The target was an ATP-cone domain-containing protein from Candidatus Saccharibacteria, or possibly one domain of it. Its site was a mostly helical surface, with hydrophobic side chains bordered by polar and charged ones.

Target sequence: MNFVIKSNGVTEAYDSYKLEKSLIEAFRITKSPAGQAEHSTKYVLAEFQKWVQDKPEITSSDISRQVGKILGNIDPSTAYIFKNFKSII

Starting binder, 93 residues: SAFFYSEEHAKKLRKLRKLFDRALRRAMKEKYISKDYTDEVIKEIKRHFVAFVAHVATGNPKRAEEALNELKKYLPEEDLDEIVKKLYKIVNN

Structure prediction before any mutation:
């Protein structure tokens, strides 16, 4: 089980469902085809799981950086939205 | 990528978002379109704005034009011109 240290110092369990929903919304904004958005989201979640599995604790910033990197290799516009979400939504 | 995020970049995006919010409020007040600005319509307009910014920032002019054309359906051209100019200053600097 992996834990996330939030910006306010609170620690909570990593929840891939929250990440999945954020990714789907980002793909919706770029109007990616639904099948491709689902496939790409599964790919990103799997790659992130490989990265996080040996890390008992990570920060919210770690999630943003690592997911943004994985997503940027496949869909730069969606990665931009994911990384800048707080500033533009 | 670190290139597309910094606190300086984030500050510029927040200023751009304020221009967009102002444009949307003006369009709603003036009833710029014949139909109501329902919550769902507002969400769609906001999605088009975010898509436009992302496609410009990542060099996808075809998708950027598509998003801009959607925004033109809901927002006055004057306000959009200001937003477009500001965005290009952000991405070119």
């Amino acid at each position: 089980m992996n834990f996330v240290i939030k910006s306010n110092g609170v620690t909570e369990a990593y929840d891939s469902y929250k990440l999945e929903k954020s990714l789907i919304e980002a793909f919706r904004i770029t109007k990616s085809p639904a099948g491709q958005a689902e496939h790409s989201t599964k790919y990103v979640l799997a790659e992130f799981q490989k990265w996080v599995q040996d890390k008992p604790e990570i920060t919210s910033s770690d999630i943003s950086r690592q997911v943004g990197k994985i997503l940027g290799n496949i869909d730069p516009s969606t990665a931009y939205i994911f990384k800048n979400f707080k500033s533009i939504i | 990528s670190a290139f597309f995020y910094s606190e300086e970049h984030a500050k510029k995006l927040r200023k751009l978002r304020k221009l967009f919010d102002r444009a949307l409020r003006r369009a709603m007040k003036e009833k710029y379109i014949s139909k109501d600005y329902t919550d769902e319509v507002i969400k769609e307009i906001k999605r088009h704005f975010v898509a436009f910014v992302a496609h410009v920032a990542t060099g996808n002019p075809k998708r950027a034009e598509e998003a801009l054309n959607e925004l033109k359906k809901y927002l006055p051209e004057e306000d959009l011109d200001e937003i477009v100019k500001k965005l290009y200053k952000i991405v070119n600097n």

The binder's first helix lay against target Y80, N84, S87, I88 and I89. Its second ran across target E25, I29, T30, P76, S77, Y80 and I81. Nothing was measured: all structures and outcomes here were computed predictions.

## Round 1

The starting binder, serving as the first template, received R17K, K35Y and A51G. R17 had hydrogen-bonded to the backbone of target I88 and I89, A51 had rested on target I29, and loop residue K35 had no lasting contact.

The variant ranked higher and became the template. K17 lay against target I88 and I89, G51 only grazed target I29, and binder E44 gained a salt bridge to target K31. Removing a methyl group may have let helix 2 settle, though no change was tested alone.

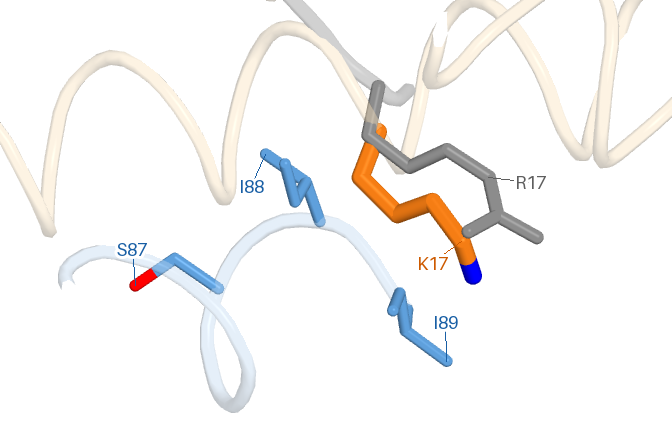
R17K beside target S87, I88 and I89, with the old side chain gray, the new one orange and target residues blue. Each close-up shows one of several predicted models, with close polar atoms joined by dashes; the discussion ignores those that don't recur across predictions.

## Round 2

Next came Y5E and V50A. Y5 had touched target K83, while V50 had sat among target I29, I81, I88 and I89.

Predicted affinity was higher, and both changes were kept. E5 formed a salt bridge with target K83, and A50 only brushed the isoleucines. Charge pairing, reduced crowding or both could have helped.

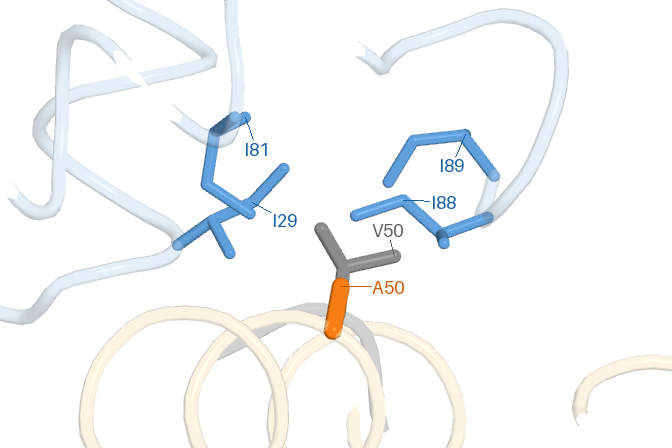
V50A among target I29, I81, I88 and I89.

## Round 3

K17Y was paired with A54N. K17 had contacted target I88 and I89, and A54 had faced target S77, Y80 and I81.

The predicted loss was large. No reliable binding pose emerged, so contacts could not explain it. Asparagine may have been too large and polar for the alanine's space.

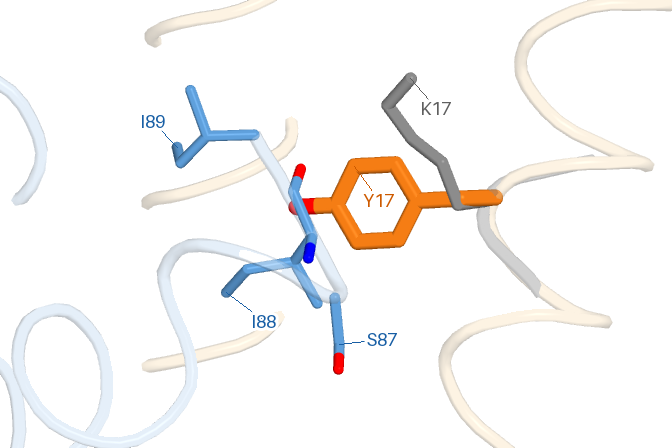
K17Y, laid onto the template's pose, near target S87, I88 and I89.

## Round 4

This round combined S1Y, L13M and G51F. S1 had grazed target K83, L13 had rested on target N84, S87 and I88, and G51 had skimmed target I29 and I81.

The design ranked far lower. The binder shifted, with Y1 reaching target K18 and L19, M13 retaining target I88, and F51 meeting target T30 and K31. Binder E44 and R47 lost their salt bridges, perhaps because the ring at 51 displaced helix 2.

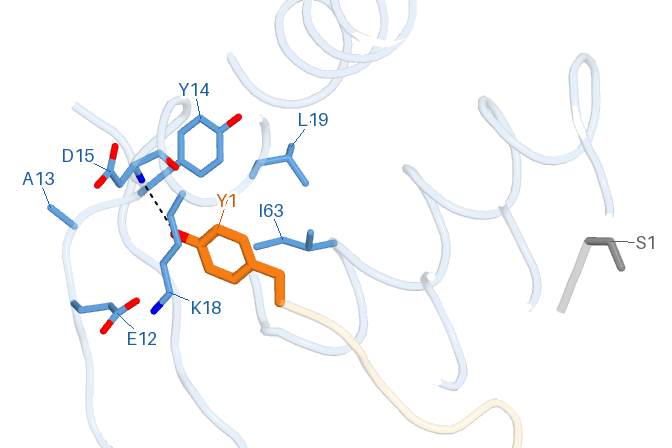
S1Y near target D15, K18, L19 and I63, with the old binder laid onto the new pose.

## Round 5

The changes were F3M, F4L and H55V. F3 had no regular partner, F4 had touched target Y80, and H55 had hydrogen-bonded to target S77 and the T30 backbone.

Predicted affinity was lower. Neither M3 nor L4 held a contact, V55 only brushed target S77, and binder T58 left target Y80. Valine was possibly too short to replace histidine.

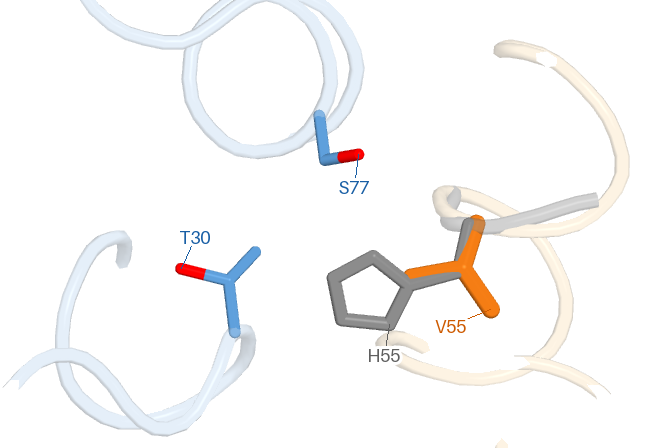
H55V beside target T30 and S77.

## Round 6

F4W, H48Y and T58S were made together. F4 had leaned on target Y80, H48 had grazed target K31, and T58 had covered target P76, S77 and Y80, hydrogen-bonding to the serine.

The ranking was essentially unchanged, and the template stayed. W4 lost contact, Y48 met target K31, and S58 hydrogen-bonded to the backbone of target P76. Gains and losses may have cancelled.

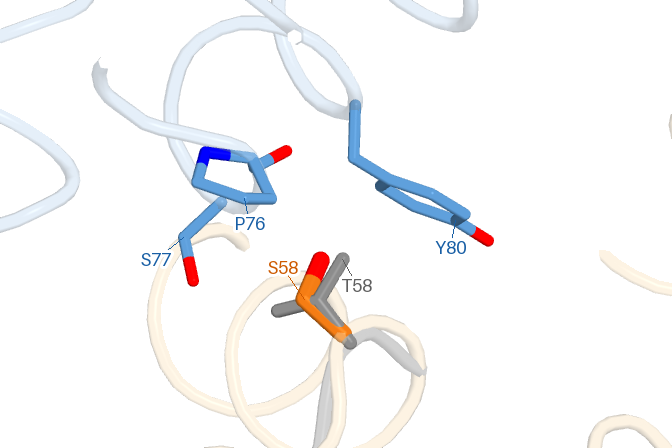
T58S beside target P76, S77 and Y80.

## Round 7

The template received F4P, R14G and E44Y. The old residues had engaged target Y80, S87 and K31, respectively.

A predicted loss followed. P4 and Y44 made no lasting contact, and G14 scarcely reached target S87. Proline and glycine both tend to destabilize helices, so helix 1 may have suffered.

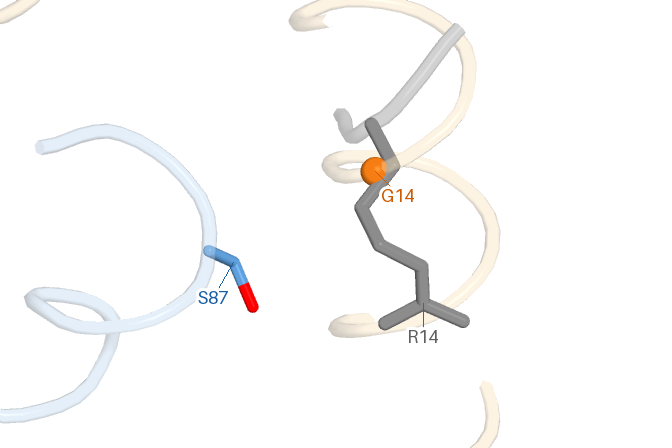
R14G beside target S87.

## Round 8

F4H, R47H and A54L came next. F4 had touched target Y80, and A54 target S77, Y80 and I81. R47 had formed a salt bridge with target E25 while lying along target R28 and I29.

Predicted affinity was far lower, and the binder could not be placed with confidence. As in round 3, enlarging residue 54 was a plausible cause, though removing the arginine's charge could also have mattered.

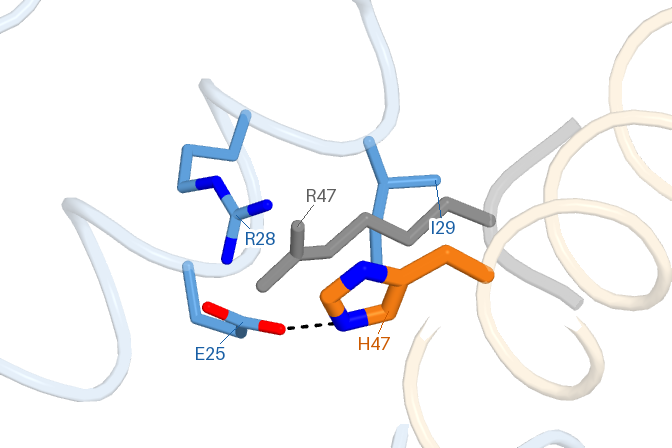
R47H near target E25, R28 and I29.

## Round 9

R14M accompanied A50V. R14 had rested on target S87, and A50 had lightly touched the target's isoleucine cluster.

This pair ranked lower. M14 disengaged, V50 pressed against target I29, I81, F85 and I89, and binder K17 lost target I89. Together with round 2, this suggested that alanine fitted better than valine, although neither round isolated it.

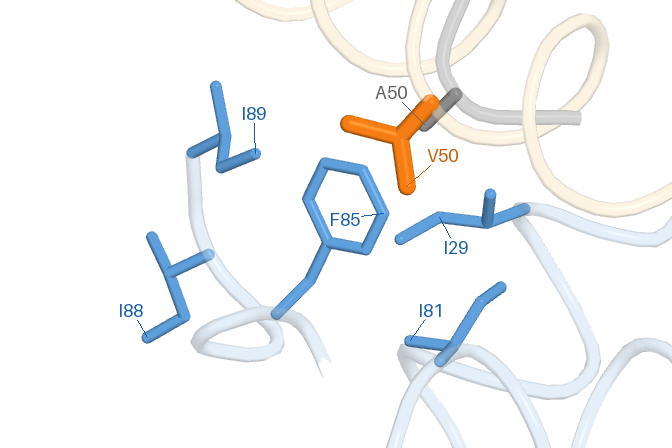
A50V among target I29, I81, F85, I88 and I89.

## Round 10

A50I and T58Y both altered helix 2. A50 had skimmed the target isoleucines, and T58 had hydrogen-bonded to target S77.

The result was a large predicted loss. I50 contacted target I29, I81, F85 and I88, while Y58 kept threonine's neighbors without its hydrogen bond. Added bulk may have kept the helix from seating closely.

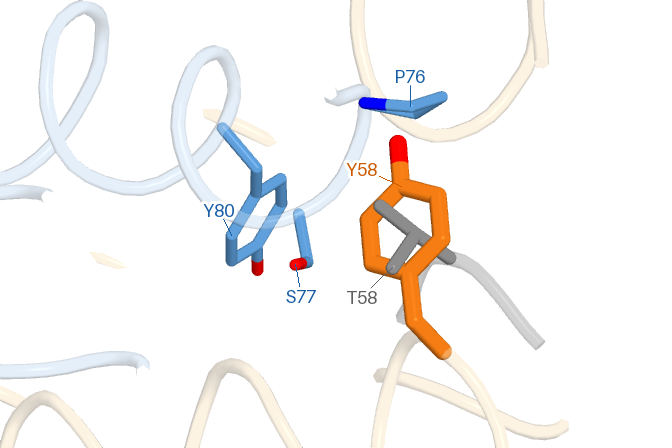
T58Y beside target P76, S77 and Y80.

## Round 11

F4Y and H9F changed neighbors of target Y80, which F4 had touched and H9 had hydrogen-bonded.

The variant ranked far lower. Y4 moved to target K83, F9 met target Y80 without the hydrogen bond, and binder L13 lost target N84, S87 and I88. The histidine's bond may have helped position helix 1.

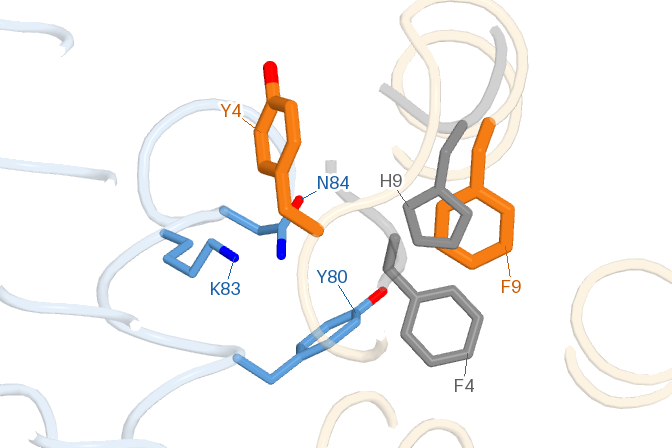
F4Y and H9F near target Y80, K83 and N84.

## Round 12

The binder received K11R, K31G and H55F. Neither lysine had a persistent contact, whereas H55 had hydrogen-bonded to target S77 and the T30 backbone.

This brought a predicted gain and a new template. F55 lay against target T30 and S77, binder R63 bonded to the target T30 backbone, and binder A50 settled onto target I29. A flat ring may have mattered more at 55 than hydrogen bonding, though the other changes could have contributed.

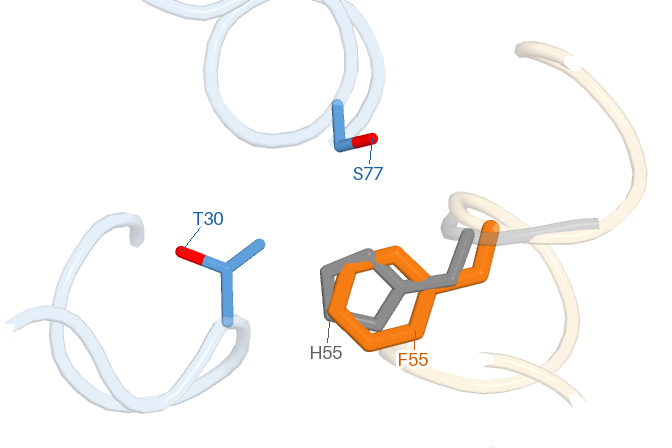
H55F beside target T30 and S77.

## Round 13

K17F, A50E and V53T were combined. K17 had contacted target I88 and I89, A50 target I29 and I88, and V53 target Y80.

Predicted affinity was much lower. The new side chains all met target F85, while binder L13 and R14 lost target S87. Placing glutamate's charge against hydrophobic target I29 and F85 was probably costly.

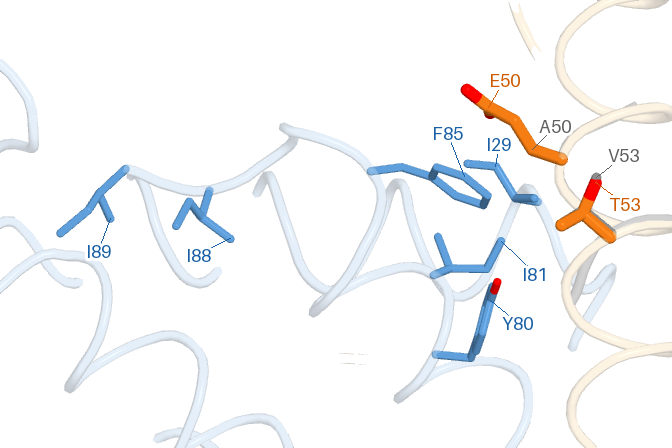
A50E and V53T near target I29, Y80, I81 and F85.

## Round 14

L13Y, A50F and F55Y followed. L13 had rested on target N84, S87 and I88, A50 on target I29 and I88, and F55 on target T30 and S77.

The design ranked far lower. In a shifted pose, Y13 hydrogen-bonded to target Y80 and Y55 to the target T30 backbone. F50 met target F85 and I88, and binder K17 lost target I88 and I89. The new bonds apparently could not offset the added bulk.

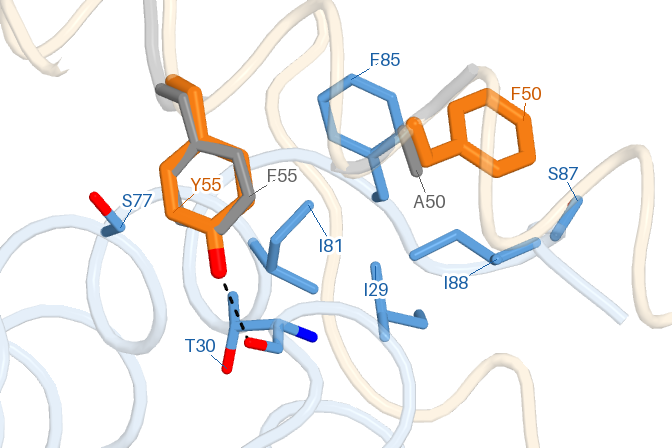
A50F and F55Y near target I29, T30, S77, F85 and I88.

## Round 15

K17I was joined by E44Q. K17 had lain against target I88 and I89, and E44 had paired with target K31.

Predicted affinity stayed about level, so the template was retained. I17 turned to target F85 and Q44 lost contact. New packing of binder F49 and A50 against target F85 may have compensated.

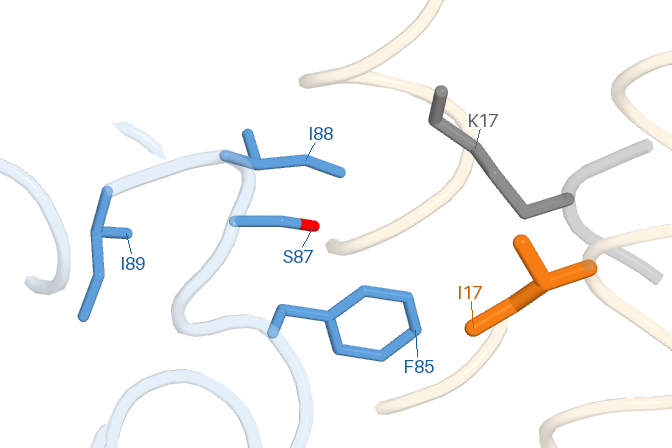
K17I near target F85, S87, I88 and I89.

## Round 16

This round introduced L13F, E44Y and A50D. L13 had touched target N84, S87 and I88, E44 target K31, and A50 target I29 and I88.

A large predicted loss resulted, with no dependable pose to interpret. Aspartate facing the target isoleucines was a likely liability, echoing glutamate in round 13.

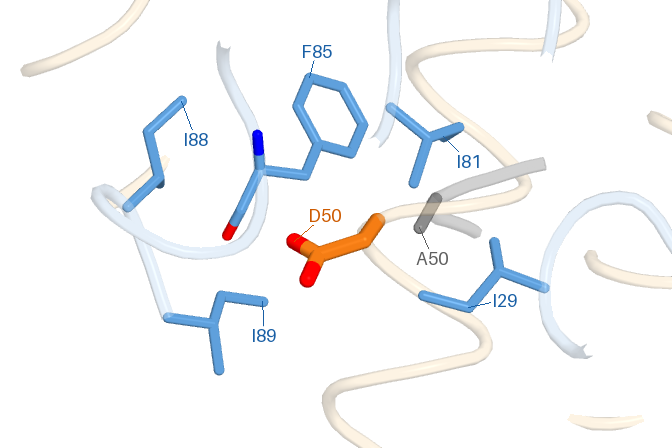
A50D among target I29, I81, F85, I88 and I89.

## Round 17

F49M, V53P and T58I all lay in helix 2. F49 had grazed target I88, V53 had touched target Y80, and T58 had hydrogen-bonded to target S77.

The variant ranked far lower. M49 disengaged, P53 scarcely reached target Y80, and I58 met target P76 and S77 without a hydrogen bond. Binder E44 and R47 lost their salt bridges, possibly because proline distorted the helix.

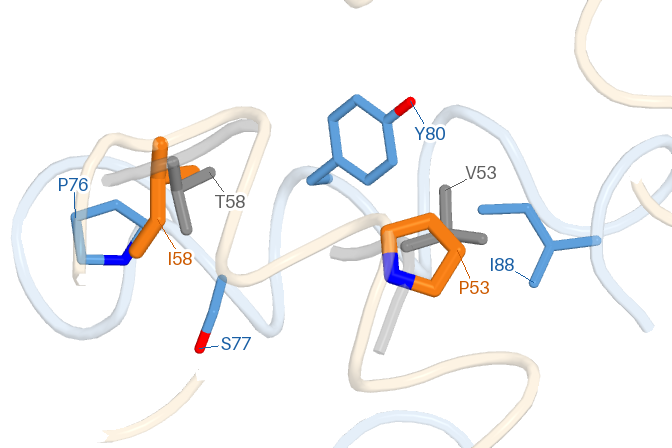
T58I and V53P near target P76, S77, Y80 and I88.

## What the predictions favored

The best design came from round 12 and ranked far higher than the start, with a confidently predicted interface. It carried Y5E, K11R, R17K, K31G, K35Y, V50A, A51G and H55F.

Final sequence: SAFFESEEHARKLRKLKKLFDRALRRAMKEGYISYDYTDEVIKEIKRHFAGFVAFVATGNPKRAEEALNELKKYLPEEDLDEIVKKLYKIVNN

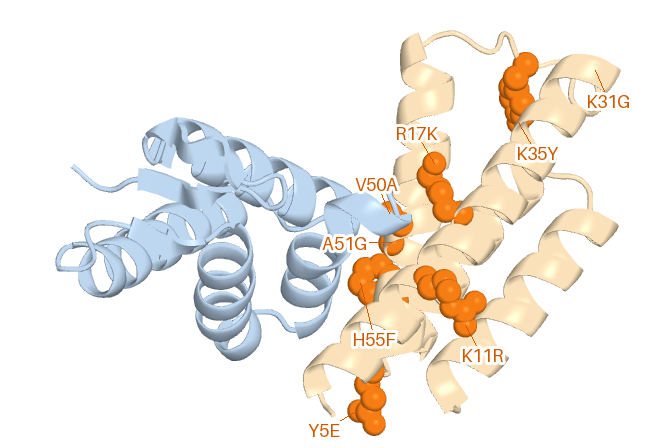
The final complex, with the target pale blue, the binder pale orange and side chains differing from the start as orange spheres.

Because changes always came in groups, preferences at single positions remained inferences. The predictions favored small binder residues at 50, 51 and 54, facing the target's isoleucines, with V53 and A57 against target Y80 and a phenyl ring at 55 over target T30 and S77. Binder L13, R14 and K17 covered the target's C-terminal end.

Around this core, hydrogen bonds linked binder H9 to target Y80, T58 to target S77, and R63 to the target T30 backbone. Binder R47 paired with target E25 and E44 with target K31, although the latter bridge appeared dispensable. The predictions disfavored designs with bulk or negative charge at binder position 50, large side chains at 51 or 54, aromatic rings at 13, or proline in either contacting helix.